The problem at this site is mixed chemistry. Acidic loops lie beside greasy side chains and a strand lined with small hydroxyls, so a binder must offer positive charge, nonpolar surface and hydrogen-bonding groups, each in the right place. The target is an SMI1/KNR4 family protein from Bacillales, possibly only one domain of it. The binder is an antibody Fv, with chains VH and VL. Structures and verdicts alike are computed from predicted interface quality; no experiment backs them.

Target sequence: MRGKKFPRELKQFYNEIGYGFVCKSIESRFNRIMGPGSVLDFINGEDIYLDDIRLDHYTDENELVFYEVSELSCLVMNLDEEDTDGCCPIYYEGDLIANSLEDFLRKMNRNPNYYLKK

Starting design: VH: EVQLVESGGGLVQPGGSLRLSCAASGYDFDYYAINWVRQAPGKGLEWVGMITPLEGITRYNQKFKDRFTISVDKSKNTLYLQMNSLRAEDTAVYYCARFASGKGYNGLGYWGQGTLVTVSS VL: DIQMTQSPSSLSASVGDRVTITCRASKTIKRYLAWYQQKPGKAPKLLIYSASNLQSGVPSRFSGSGSGTDFTLTISSLQPEDFATYYCQQFSIYTSTFGQGTKVEIK

This is the structural model for those sequences.
């Protein structure tokens, strides 16, 4: 029942890149961008996310979970802060880590651990 | 094949300290939470705590928070439990355990053999 | 803190009996519960995850049910190898707690 609207930038990412960066199995789903189906399954608590304990933590309807970091954490886009270009800022446990998906991907390309605490 | 092997148990006097190790293999250690669970002789299971190796996030049973520290060395794929100010009640077999893979993420599917800690004068 | 209370603490039953073990949480834990079997001198073995899902390799005579605060492990037809102690465990993002255990003895 949470918002089904993907930010425009995320929709473009899925359309242009496809599933090439999306998790293919449960064993490899961490540290990757979730596909649109997995994003929706997390919102709805369905399929592999049925009974996932992170559902009790990521309860803000204005945050979209799009990336799994660990069994305890995810990255979110703040949907309230979508700009006119369709870009949402990205947060890790309350810390702003990127101003857009493109910004996030560029930072990850340089250092895949950049947002993790020492 | 996922394998977890504990070591470092032994006899220690009350008030002493001991560090346990759990060597992990057969999976990407960085990406999966790993837990300590203990069992006193003739008693039930007791969750000690856990850590997410990639992030360094720790969670503890409040009973142990002031005396026990969970850490990892990601370069060695090894989990540690540092136990300080040991008491006779800390005598137990200590297990490391990891969550099972699959749908739903609510169960410790991989266990080591355990290592015995005896706290006695 | 969430307390997990198992019932009974022990029971005796015959081969072929239906055995029911219950676990009660002090507050709702949704379906964040697992069941384990432990035999003397061995590490626990996961039987059921997420309250009702049978772990791979576990015999179909084991089943789990419940949600919220009340949970049940059922062994539909007890076998000699089912002599063991059974534990429930709740999970949350912050802590985890085991029940005190239920010892099942074969008559």
């Amino acid at each position: 029942m949470r918002g089904k609207k993907f930010p425009r930038e995320l929709k473009q990412f899925y359309n242009e890149i496809g599933y090439g960066f999306v998790c293919k199995s449960i064993e490899s789903r961490f540290n990757r961008i979730m596909g649109p189906g997995s994003v929706l399954d997390f919102i709805n608590g369905e399929d592999i996310y049925l009974d996932d304990i992170r559902l009790d933590h990521y309860t803000d309807e204005n945050e979209l979970v799009f990336y799994e970091v660990s069994e305890l954490s995810c990255l979110v886009m703040n949907l309230d802060e979508e700009d006119t270009d369709g870009c949402c800022p990205i947060y890790y446990e309350g810390d702003l880590i990127a101003n857009s998906l493109e910004d996030f991907l560029r930072k990850m390309n340089r250092n895949p651990n950049y947002y993790l605490k020492k | 094949e996922v394998q977890l092997v504990e070591s470092g148990g032994g006899l220690v006097q009350p008030g002493g300290s001991l560090r346990l190790s759990c060597a992990a293999s057969g999976y990407d250690f960085d990406y999966y939470a790993i837990n300590w669970v203990r069992q006193a002789p003739g008693k039930g299971l007791e969750w000690v705590g856990m850590i997410t190796p990639l992030e360094g996030i720790t969670r503890y049973n409040q009973k142990f928070k002031d005396r026990f520290t969970i850490s990892v060395d990601k370069s060695k794929n090894t989990l540690y439990l540092q136990m300080n100010s040991l008491r006779a009640e800390d005598t137990a077999v200590y297990y490391c355990a990891r969550f099972a893979s699959g749908k739903g993420y609510n169960g410790l599917g991989y266990w080591g053999q355990g290592t015995l800690v005896t706290v006695s004068s | 803190d969430i307390q997990m209370t198992q019932s009974p603490s022990s029971l005796s039953a015959s081969v072929g009996d239906r055995v029911t073990i219950t676990c009660r949480a002090s507050k709702t834990i949704k379906r964040y519960l697992a069941w384990y079997q432990q035999k003397p001198g061995k590490a626990p073995k996961l039987l059921i995850y997420s309250a009702s899902n049978l772990q791979s390799g576990v015999p179909s005579r084991f089943s789990g049910s419940g949600s919220g605060t009340d949970f049940t492990l059922t062994i539909s037809s007890l076998q000699p190898e089912d002599f063991a102690t059974y534990y429930c465990q709740q999970f949350s993002i912050y802590t985890s707690t085991f029940g005190q255990g239920t010892k099942v003895e074969i008559k």

Residues are numbered sequentially along each chain. At the start, VH E55 hydrogen-bonds to target S70, S73 and Y92, while VH M50 and T52 pack on target L72. VL K30 and R31 form salt bridges with target D56 and D51, and VL Y32 lies across the same acidic loop.

Q: The first mutant carries two VH replacements, R59W in CDR-H2 and Y105L in CDR-H3. How does it fare?

A: It is predicted to be very harmful, so the start remains the best design so far. R59 only grazes target L72, and Y105 packs on target E71. The mutant settles into no reliable pose, so its new contacts cannot be read. Losing the aromatic ring of Y105 may matter, but the pair hides each replacement's share.

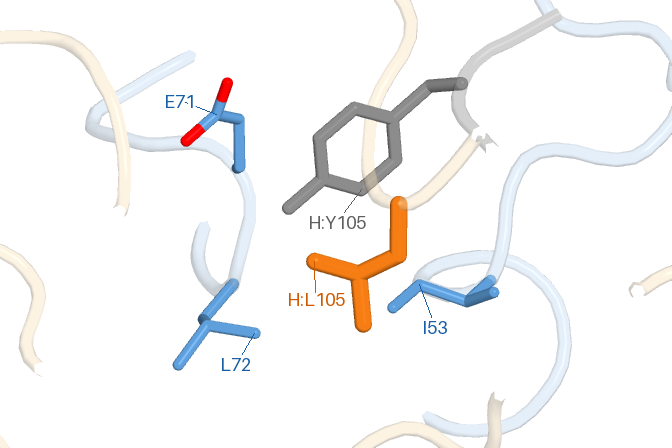
VH Y105L beside target I53, E71 and L72, laid onto the earlier pose, with the old side chain gray, the new one orange and the target blue. Only one of the repeated predictions is pictured each time, with dashes for its possible hydrogen bonds; the description keeps to bonds found in a majority of the models.

Q: Next come VH E55L in CDR-H2 and VL Y94Q in CDR-L3. What does this pair do?

A: The modelled interface deteriorates badly, and the start is kept. E55 packs on target V69 and Y92 and hydrogen-bonds to S70, S73 and Y92; VL Y94 merely brushes H57. Leucine cannot make those hydrogen bonds, a likely part of the loss, though Y94Q changes too and no dependable pose emerges.

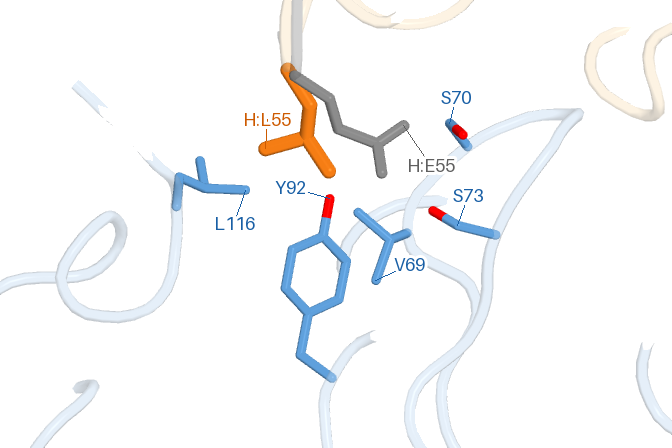
VH E55L near target V69, S70, S73, Y92 and L116, laid onto the earlier pose.

Q: Now VH M50L in CDR-H2 is joined by VL Y32K in CDR-L1. Which way does the prediction move?

A: Hardly at all: the pair looks harmless, and the start stays in place. L50 touches target L72 more lightly than M50 did. K32 trades tyrosine's hydrogen bonds to D56 and the backbone of D52 for a salt bridge with D56. VH N106, VL K30 and VL S50 each lose a contact as well. Positive charge suits an acidic loop, which may offset those losses.

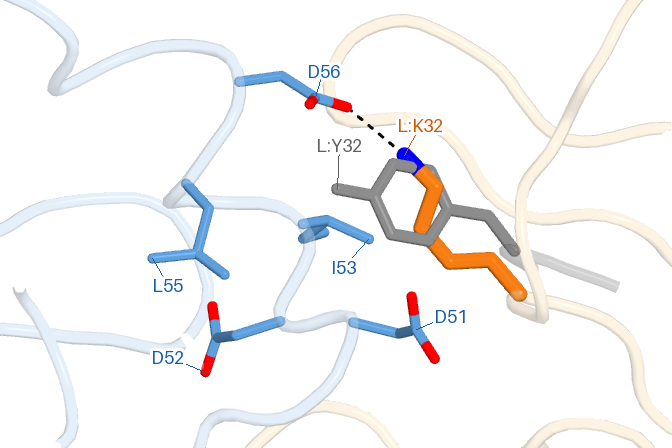
VL Y32K facing target D51, D52, I53, L55 and D56.

Q: What if VL Y32 becomes arginine, Y32R, with nothing else changed?

A: Computed binding stays about level, and this mutant is not carried forward. R32 makes a salt bridge with target D56, hydrogen-bonds to the backbone of D51 and D52, and packs on D51 and I53. In exchange, VL K30 stops packing on D56 and VL S50 on D51. Again, the added charge probably pays only for what is lost around it.

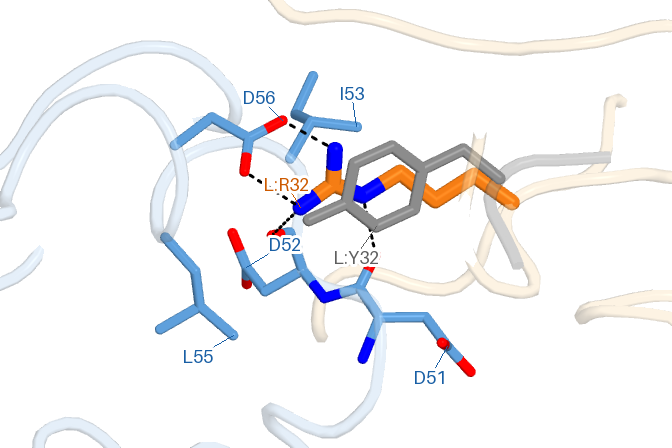
VL Y32R facing target D51, D52, I53, L55 and D56.

Q: VH K103Y, in CDR-H3, is a single replacement. What follows from it?

A: No clear change is predicted, so the start holds. K103 packs on target I48; Y103 packs on both I48 and R29. That broader contact comes with losses elsewhere: VH Y32 from F30, VH N106 from the backbone of D51, and VL K30 from packing on D56. The gain and the losses plausibly cancel.

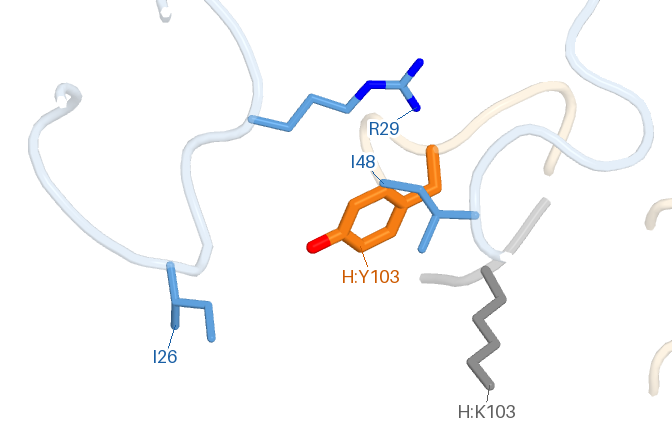
VH K103Y near target I26, R29 and I48, with the old binder laid onto the new pose.

Q: VH E55N in CDR-H2 is paired with VL S92N in CDR-L3. Is the pair tolerated?

A: No, it is predicted to destabilize the complex severely, and the start remains. Asparagine is polar but shorter than glutamate and uncharged, so it may not replace E55's contacts with target V69, S70, S73 and Y92. VL S92 only skims I53. The model finds no trustworthy pose, and S92N's share stays unknown.

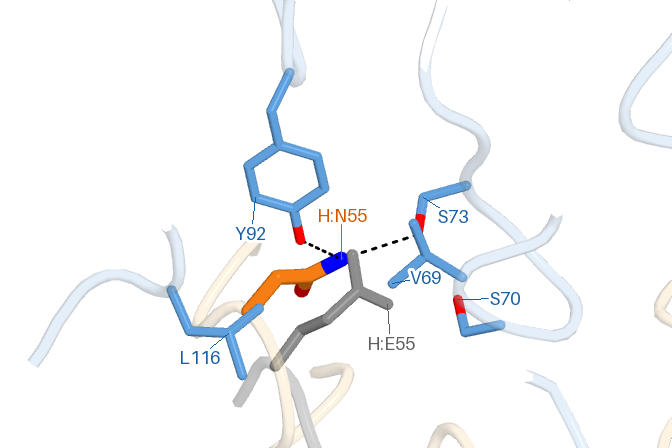
VH E55N near target V69, S70, S73, Y92 and L116.

Q: What happens with VH F99L in CDR-H3 and VL S92Y in CDR-L3?

A: Computed binding goes down, and the start is kept. L99 still packs on target E71, as F99 did, and Y92 of VL lightly touches D56. But the whole pose shifts: VL Y94 gains contacts with I53 and L72, while VH Y32 loses its hydrogen bond to the backbone of E27, and VH T52 and E55 lose packing on S70 and V69. The contacts do not say which replacement causes the shift.

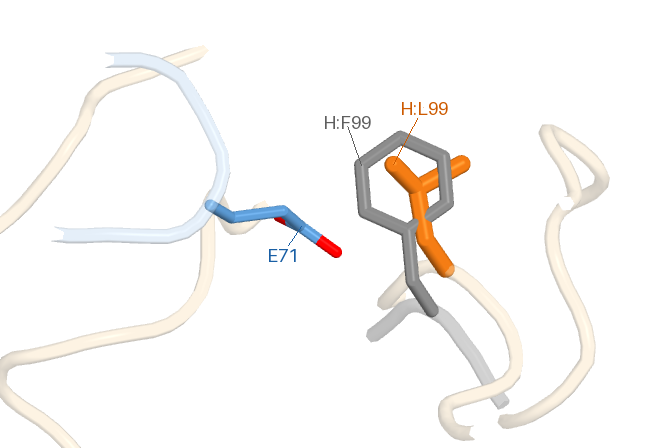
VH F99L beside target E71.

Q: VH E55Q in CDR-H2 arrives with VH K103R in CDR-H3. What is the verdict?

A: Very harmful, by prediction, and the start stays. Glutamine nearly matches glutamate in size and can hydrogen-bond, but it lacks the negative charge. That charge may therefore matter near target S70, S73 and Y92, though K103R, replacing a residue that packs on I48, is a second suspect. No firm pose is available to settle it.

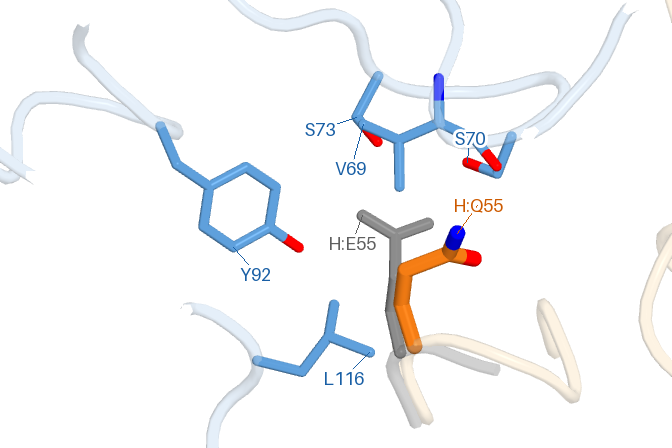
VH E55Q near target V69, S70, S73, Y92 and L116, laid onto the earlier pose.

Q: VH M50S, alone, puts a small polar side chain in CDR-H2. Does it help?

A: Yes, the modelled interface improves, and this mutant becomes the best design so far. S50 itself has no steady contact with the target, whereas M50 packed on L72. Now VH A33 packs on L72, and VH Y31 gains a backbone-to-backbone hydrogen bond with E71. VH T52 loses its packing on S70 and L72, and VL Y32 its hydrogen bond to D56. A smaller side chain may simply leave its neighbours more room.

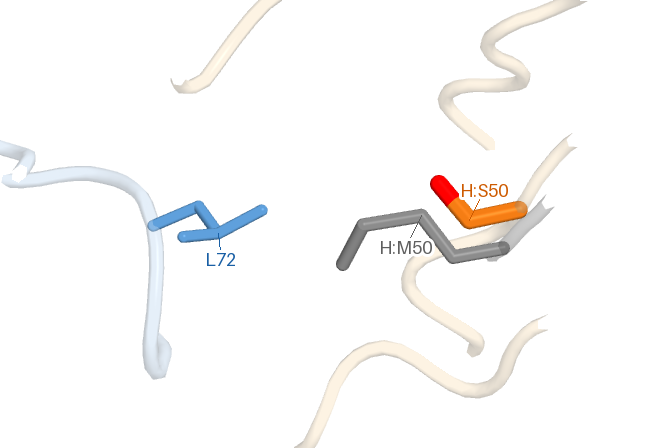
VH M50S beside target L72.

Q: On top of M50S, VH takes Y31K in CDR-H1 and R59S in CDR-H2. What now?

A: The pair is predicted to be very harmful, and M50S alone remains the best design so far. Y31 packs on target F30 and N31, hydrogen-bonds to N31 and pairs through its backbone with E71; R59 packs on L72. Lysine lacks tyrosine's aromatic ring, a plausible loss beside F30, but R59S may share the blame, and no secure pose is found.

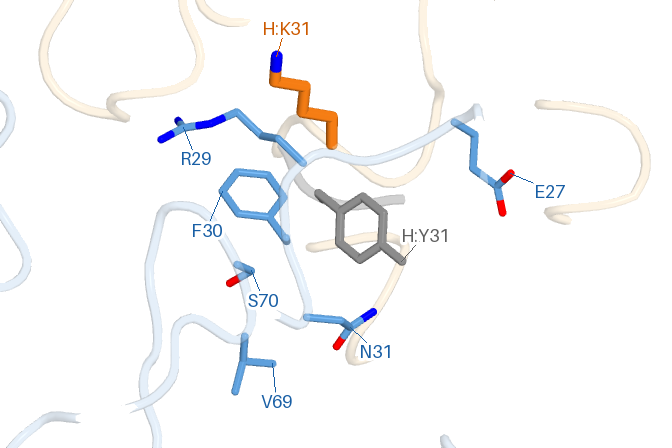
VH Y31K near target E27, R29, F30, N31, V69 and S70.

Q: VH K103Y returns, now on the M50S design and with VL F91I in CDR-L3. Does the new setting matter?

A: This time computed binding goes up, and both replacements are carried forward. K103 packs on target D47 and I48 and forms a salt bridge with D47; Y103 packs on R29 and I48 instead. I91 skims I53 much as F91 did. VH Y31 gains packing on S70, while E55 loses its hydrogen bond to Y92. These contacts don't clearly explain the gain, and the credit can't be divided.

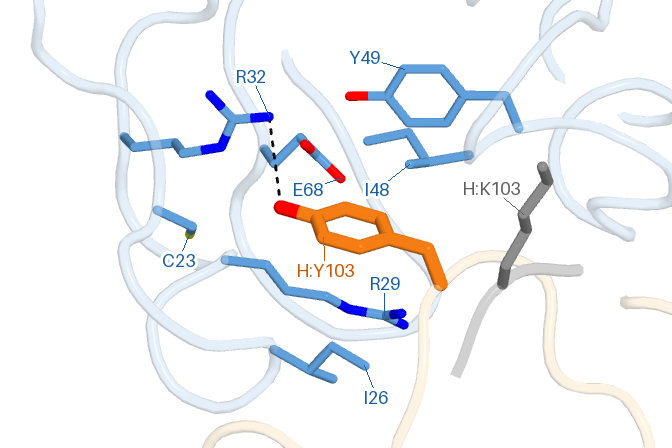
VH K103Y near target I26, R29, I48, Y49 and E68, among others.

Q: What if VH Y103K restores the lysine, with G104A next to it in CDR-H3?

A: The pair is predicted to be harmless, and the best design so far keeps Y103 and G104. K103 packs on target I26 rather than on R29 and I48. G104 only brushes the nearby loop, and A104 has no steady contact. VH E55 regains its packing on V69 and its hydrogen bond to Y92, which may balance the tyrosine's lost contacts.

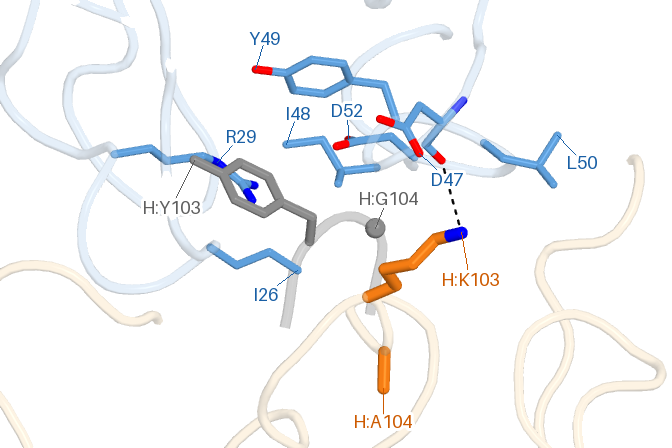
VH Y103K and G104A near target I26, R29, D47, I48 and L50, among others.

Q: VH T52V in CDR-H2 comes with VL T95S in CDR-L3. What changes?

A: The pair is predicted to stabilize the complex, and both replacements join the best design so far. T52 barely reaches target S70 and L72, while V52 packs on L72, a sensible match of nonpolar groups. VH Y32 gains packing on E71, and E55 on V69, along with a hydrogen bond to Y92; Y31 loses S70. VL residue 95 has no steady contact before or after, but its role is not isolated.

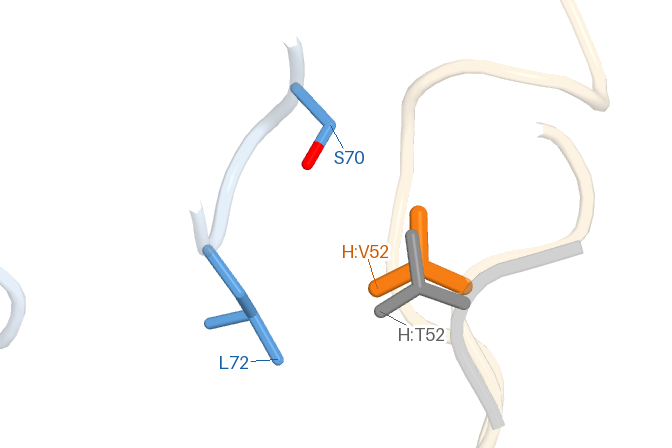
VH T52V beside target S70 and L72.

Q: VH L54P in CDR-H2 is combined with Y103R in CDR-H3. How does this mutant compare?

A: The modelled interface deteriorates, so the mutant is set aside. L54 packs on target V69 and L116, but P54 barely touches L116. R103 forms a salt bridge with E68 yet sits close to R29 and R54, where like charges may repel. VH Y105 gains packing on D51 and D52, while Y32, F99 and N106 lose contacts. The two replacements cannot be judged separately.

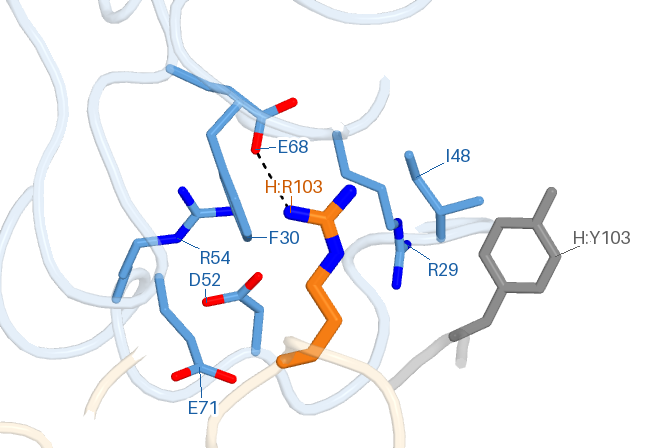
VH Y103R near target R29, I48, R54, E68 and E71, among others, with the old binder laid onto the new pose.

The overall best is therefore the design with VH M50S, T52V and K103Y and VL F91I and T95S, predicted to be far better than the start. Whether it really binds is unknown.

Final design: VH: EVQLVESGGGLVQPGGSLRLSCAASGYDFDYYAINWVRQAPGKGLEWVGSIVPLEGITRYNQKFKDRFTISVDKSKNTLYLQMNSLRAEDTAVYYCARFASGYGYNGLGYWGQGTLVTVSS VL: DIQMTQSPSSLSASVGDRVTITCRASKTIKRYLAWYQQKPGKAPKLLIYSASNLQSGVPSRFSGSGSGTDFTLTISSLQPEDFATYYCQQISIYSSTFGQGTKVEIK

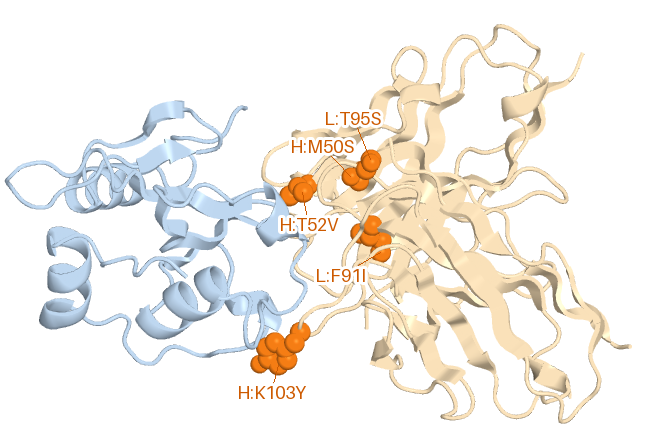
The whole final complex, with the target pale blue, the binder pale orange and the changed side chains as orange spheres.

What does this target want from a binder? The predictions favor glutamate at VH 55, facing S70, S73 and Y92: leucine, asparagine and glutamine all fare very badly there, though always with a second replacement. Around L72 they favor a small residue at VH 50 and, less certainly, a nonpolar one at VH 52. Leucine at VH 54 packs on V69 and L116, and proline is a doubtful substitute. Aromatic residues at VH 31, 99 and 105 look worth keeping, though each was only changed alongside another residue. VH 103 accepts tyrosine or lysine, while arginine appears only in losing pairs. Against the acidic loop, VL K30 and R31 supply salt bridges to D56 and D51, and VL 32 tolerates tyrosine, lysine or arginine, so extra positive charge there brings no predicted gain. Above all, the predictions advise against giving up the charge at VH 55 or crowding L72 from VH 50.